# Reshaping a helical minibinder against a GAF domain

The starting design is a 64-residue minibinder whose three helices rest against a GAF domain-containing protein from Paenibacillaceae.

Target: MTEDLSLIADVMDRLRAATGVKDIACHRIADGKLIPLLKTETDRLGMERWKQVHADNPVYIRNDSLLTALLERPEVVRLDDVANDPRSQEEFFLFGIDSLMIAPVRRGDEVEGLLIAASIGELHTFTDEEAAAAEELAALLGDR

Starting binder: SAMSPTQRIARKLRRKYRLKLGLDYVDVVRFLKKNKGKFSKEEQEAIDYLIELVKRVYGPEEMQ

Predicted starting complex, target first:
Amino acid sequence: MTEDLSLIADVMDRLRAATGVKDIACHRIADGKLIPLLKTETDRLGMERWKQVHADNPVYIRNDSLLTALLERPEVVRLDDVANDPRSQEEFFLFGIDSLMIAPVRRGDEVEGLLIAASIGELHTFTDEEAAAAEELAALLGDR
Amino acid sequence: SAMSPTQRIARKLRRKYRLKLGLDYVDVVRFLKKNKGKFSKEEQEAIDYLIELVKRVYGPEEMQ
């Protein structure tokens, strides 16, 4: 996964534009858990508070069946209605997410990060075109 | 894991009042907190859940 924060921010802005979803985040995967890198500043939740909430409520891959499956078979995952999707995880409810799209950032067969679009306060239906855009944008952050 | 009945009610209340009031999430929950007594018992439990989420994510000062 790239360490270039300017590239990550550019990719996140492009995903925001492609989807119309304002809450975009990027995580690195390290030590079996999600590490928050960047998020858009679109509500009262600033980046420092967001990182603190993740530090206080760590997301471990082994405890997250959705992420475990995503790491095994990397693909863009879409949850258009988090509340009614059996794959939903506690952190989606903690942050008040209504709809969610997760694009894996890959290095070969390994997933090293996640590019995430989160609709908070309203539902969003992620189109095939939006999922394809997320896949392409995540590839810019990864390898090959 | 499936969303609990309380979580479902909480989501419906937040979304309803976001649309009705045109406010951000924290301000919607402040409205619900101020008016909690006007809601059903089940809805009051959902409002308490939302208050706790705001405190955990945005900080306890946001619910003063």

Helix 1 runs past the target's A83, N84 and D98, and helix 3 lies against its L45, L94 and F95. The binder's acidic D24, D27 and E62 gather around target R44. All structures and binding effects here are computed predictions, not measurements. Each design modifies the baseline, the best design so far, and is compared with it.

1. Problem: Binder D27 forms a salt bridge with target R44, while binder Y49 only grazes target F93. Should D27E/Y49W be avoided? Solution: Yes, predicted binding drops, and the complex cannot be modelled reliably. The longer acid or the larger ring may fit poorly, but their effects cannot be separated.

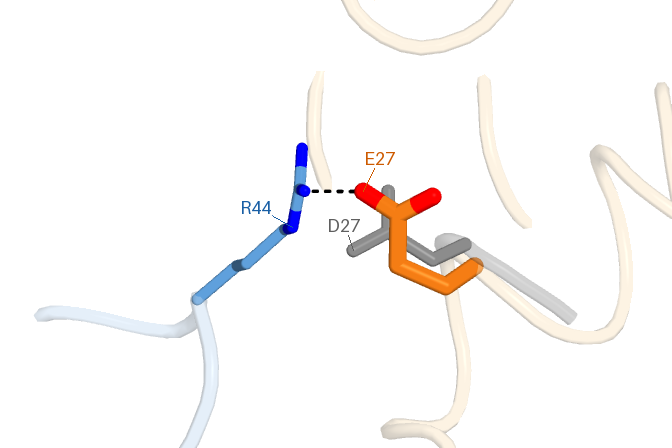
D27E beside target R44, with the old side chain gray, the new one orange and target residues blue. Here and below, any dashes link polar atoms that lie close in one sampled model; the text follows the consensus of the predictions, so the two can differ.

2. Problem: Binder R18 touches target G121. Binder Y58 hydrogen-bonds to target D43 and lies against R44 and L45. Is predicted binding better after R18V/Y58I, or not? Solution: It's worse, with no dependable placement on the target. Valine lacks arginine's reach and isoleucine lacks tyrosine's ring and hydroxyl, so either could be responsible.

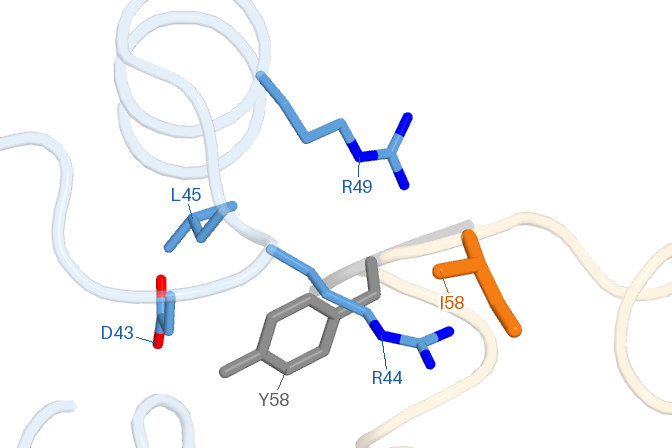
Y58I laid onto the earlier design's pose, with target D43, R44, L45 and R49.

3. Problem: Binder L53 rests on target L94, and binder G59 brushes target R49. Does L53Y/G59D retain less predicted affinity than the baseline? Solution: Yes, it retains less, and its position is uncertain. Tyrosine may crowd the interface, or the loop may need glycine's flexibility.

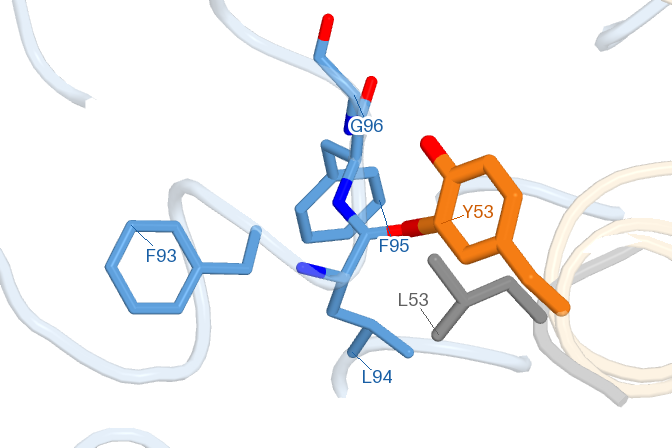
L53Y near target F93, L94, F95 and G96.

4. Problem: Binder Y25, in helix 2, has no lasting contact with the target. Should Y25R be avoided? Solution: No, it boosts predicted binding. R25 forms salt bridges with target D23 and D43 and touches I120. Pairing a positive charge with these acids probably outweighs binder R14 losing its hold on target G96 and D98. This design becomes the baseline.

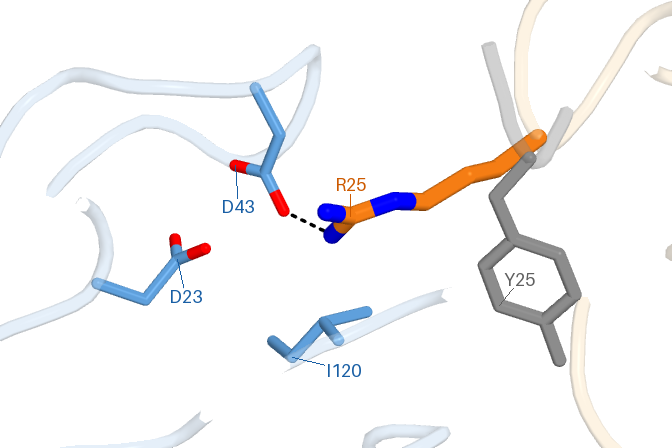
Y25R with target D23, D43 and I120.

5. Problem: Binder M3 nestles against target A83 and F93, with a backbone hydrogen bond to A83. Does M3L improve predicted binding? Solution: No, it's worse. Leucine keeps both neighbours but loses the backbone bond, and binder Q7 loses its bond to target E90. Despite new contacts from binder R14 and R15, the branched side chain seems to seat this end less well than flexible methionine.

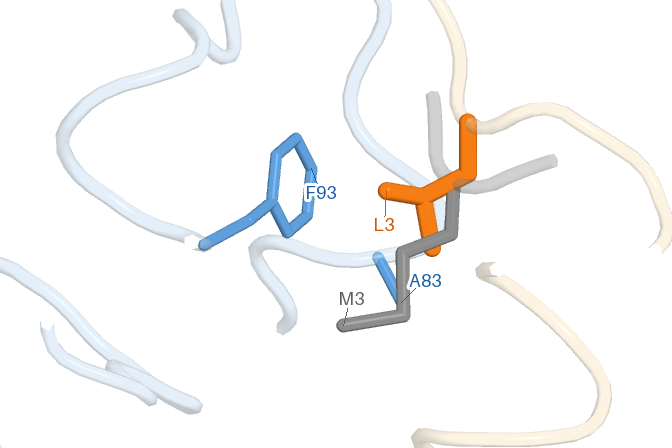
M3L beside target A83 and F93.

6. Problem: Binder S1 makes backbone hydrogen bonds with target P86 and S88. Binder Q7 bonds to target E90 and touches F93. Does S1E/Q7D retain less predicted affinity? Solution: Yes. E1 finds no stable partner, D7 hardly reaches F93, and binder M3 loses its backbone bond to target A83. Adding acids near target E90 may cause repulsion, though neither change is tested alone.

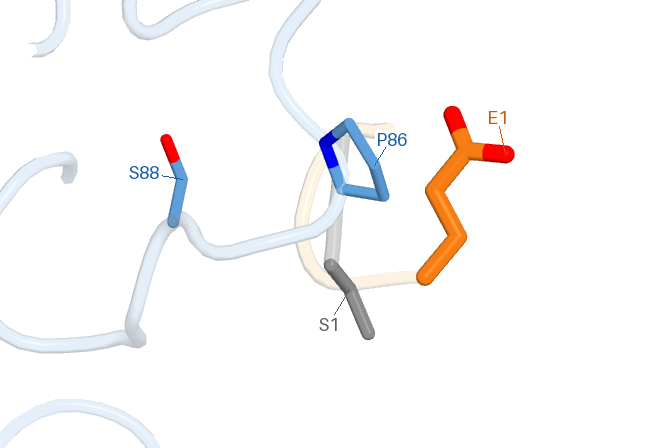
S1E with target P86 and S88.

7. Problem: Binder M3 sits against target A83 and F93, whereas binder L19 has no regular partner. Should M3L/L19Q be avoided? Solution: Yes, modelled binding drops, and no trustworthy arrangement emerges. M3L is unfavorable by itself, so this says little about L19Q.

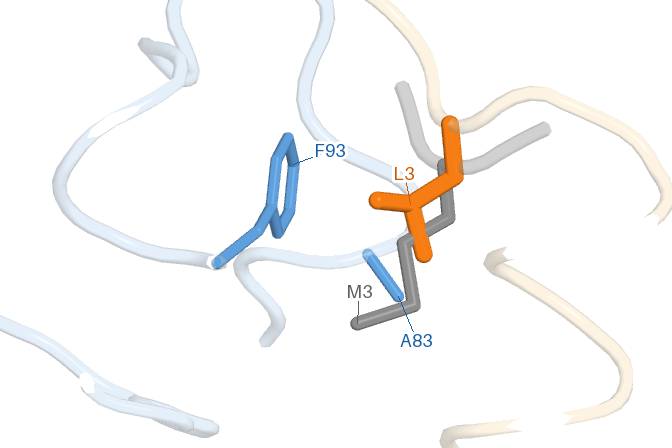
M3L near target A83 and F93.

8. Problem: Binder Q7 contacts target E90 and F93, and binder R8 hydrogen-bonds to target N84 and the A83 backbone. Is predicted binding better after Q7E/R8H, or not? Solution: It's worse, and the binding geometry is unclear. Glutamate could repel E90, while histidine may be too short to replace arginine's bonds.

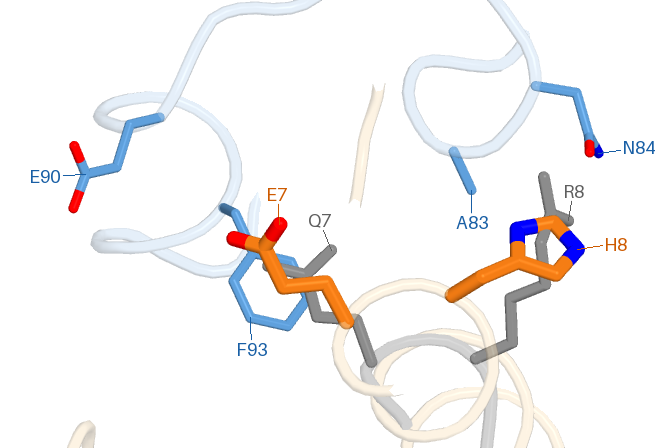
Q7E/R8H with target A83, N84, E90 and F93.

9. Problem: Binder R8 bonds to target A83 and N84, and binder D27 pairs with target R44. Does R8E/D27W retain less predicted affinity? Solution: Yes, far less, with no reliable model of the complex. Glutamate cannot donate arginine's hydrogen bonds and tryptophan cannot form a salt bridge, so two separate anchors may fail together.

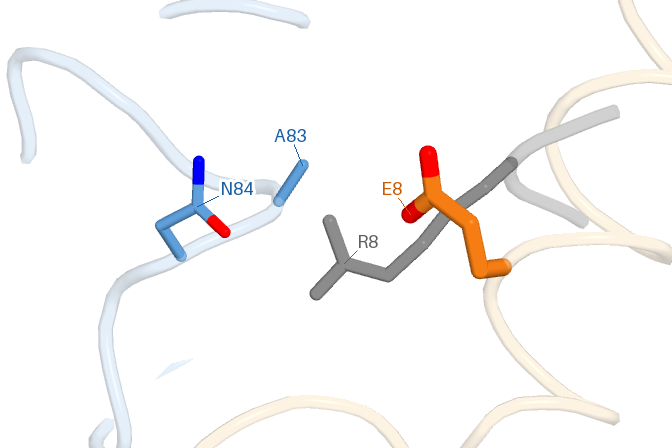
R8E beside target A83 and N84.

10. Problem: Binder R56 hydrogen-bonds to target N57 and leans on L94. Should R56K be avoided? Solution: Yes, predicted binding drops. K56 still touches L94 and its backbone bonds to target R49, but the N57 bond disappears. Far away, binder S1 and M3 lose backbone bonds to target P86 and A83. These losses may matter in this pose, and keeping the charge does not prevent them.

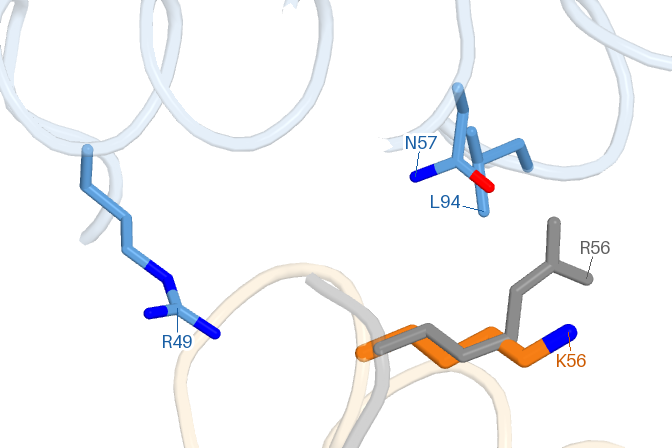
R56K with target R49, N57 and L94.

11. Problem: Binder Y58 lies across target R44 and L45. Is predicted binding better after Y58K, or not? Solution: It's far worse, and the binder cannot be placed with confidence. Lysine removes a broad ring and would bring positive charge near R44. Together with design 2, this suggests that the ring matters.

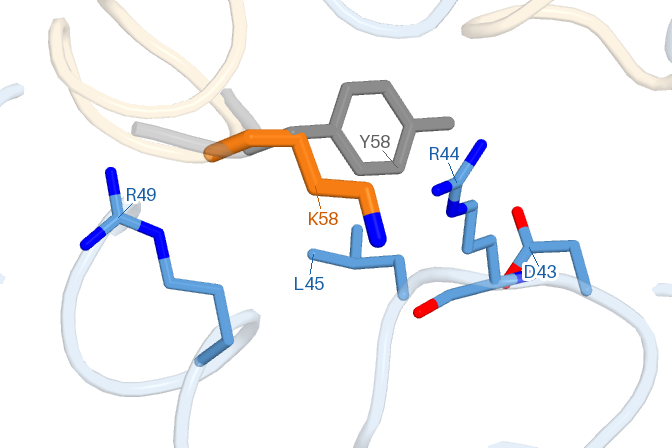
Y58K laid onto the earlier design's pose, with target D43, R44, L45 and R49.

12. Problem: Binder L19 makes no consistent contact, and binder L53 rests on target L94. Does L19Q/L53D retain less predicted affinity? Solution: No, it holds far more. The binder shifts, with Q19 meeting target E122 and D53 meeting F93. Binder S1 trades its bonds to target P86 and S88 for bonds to N63, Q89 and E90. An acid beside a nonpolar ring does not explain the gain, so the new seating may. Both changes enter the baseline, with neither individually credited.

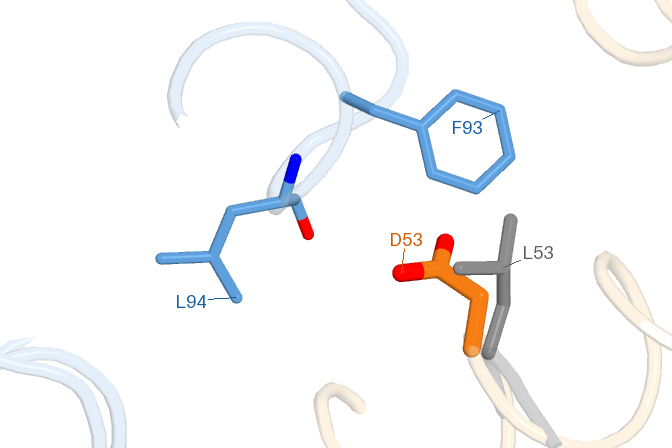
L53D near target F93 and L94.

13. Problem: Binder R11 now hydrogen-bonds to the backbone of target F92 and I97 and touches F93 and G96. Should R11Q be avoided? Solution: No, it greatly boosts predicted binding. Q11 keeps the I97 bond and fits against A83 and G96. Binder M3 gains contact with target Q89 and F92, and binder R25 gains a bond to the target's L94 backbone while releasing D23. The shorter, neutral side chain plausibly allows a closer fit. This is the new baseline.

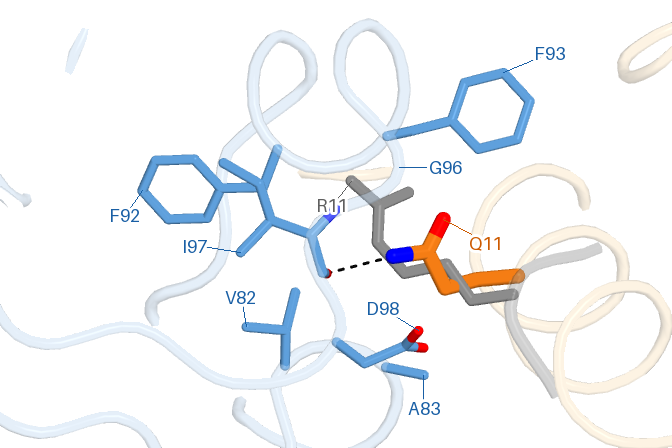
R11Q with target V82, A83, F92, F93, G96, I97 and D98.

14. Problem: In this pose, binder R56 simply rests against target L94. Does R56I improve predicted binding? Solution: No, it's about the same. Isoleucine also touches L94, and arginine no longer has a bond to target N57 to lose, which may explain the contrast with R56K. The baseline keeps R56.

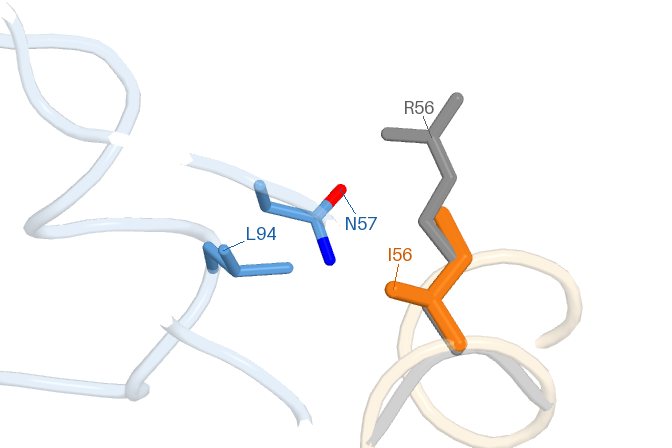
R56I with target N57 and L94.

15. Problem: Binder D24 touches target R44 and forms a salt bridge with it. Does D24G retain less predicted affinity? Solution: No, it retains about the same, although glycine loses that contact. Binder D27 and E62 also pair with R44 in the baseline, perhaps making this acid dispensable. D24 stays.

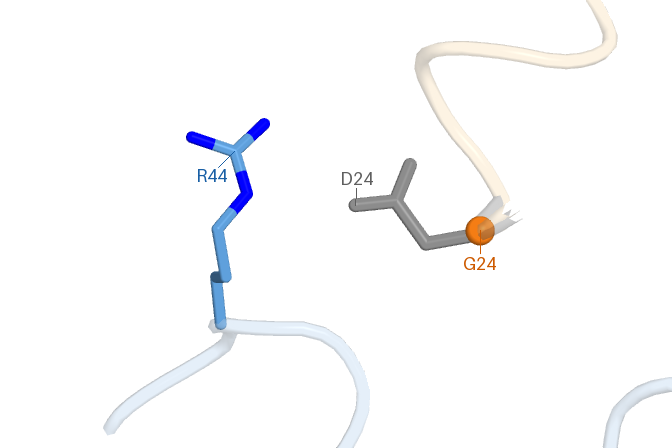
D24G beside target R44.

16. Problem: Binder Q7 and A10 both lie against target F93. Should Q7E/A10K be avoided? Solution: Yes, predicted binding drops sharply. E7 still touches F93, but K10 has no settled contact, and binder S1 loses its bonds to target N63, Q89 and E90. Charge or added bulk beside the ring may unseat the N-terminus, though either change could be the cause.

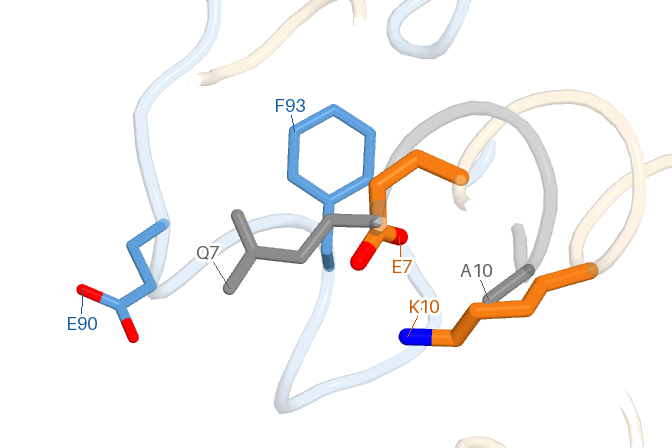
Q7E/A10K with target E90 and F93.

The best design overall is design 13, carrying R11Q/L19Q/Y25R/L53D. It is predicted to bind far better than the start, through a confidently modelled interface.

Final binder: SAMSPTQRIAQKLRRKYRQKLGLDRVDVVRFLKKNKGKFSKEEQEAIDYLIEDVKRVYGPEEMQ

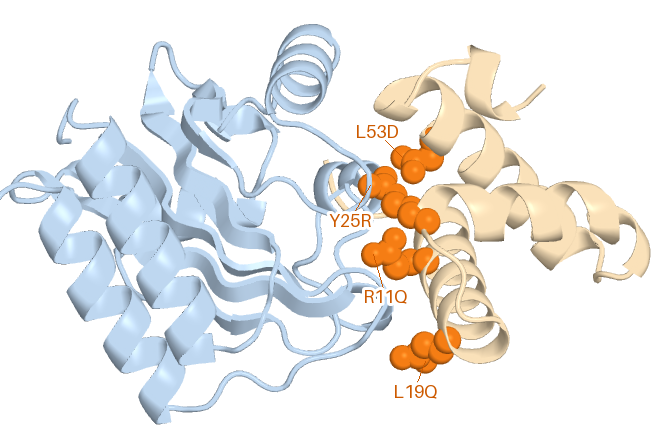
The final complex, with the target pale blue, the binder pale orange and side chains that differ from the start as orange spheres.

What does this target want? The predictions favor close cover of its nonpolar F93 and L94, supplied by binder M3, Q7, A10, Y49, L50, D53, R56 and V57. Methionine is preferred to leucine at 3, and glutamine to arginine at 11. Q19 and D53 are supported only as a pair, while position 56 accepts isoleucine in the final pose.

Around that patch, they favor complementary polar groups: binder R25 against target D43, R15 against D98, R8 bonding to the backbone near A83, and acids facing R44, although D24 appears dispensable. The binder's Y58 ring belongs over target R44 and L45.

The predictions argue against lysine at binder position 58 and, in the earlier pose, at 56. Every design with an acid at 7, or with R8 or D27 replaced, also fares worse, but each includes a second change, so those warnings are less certain.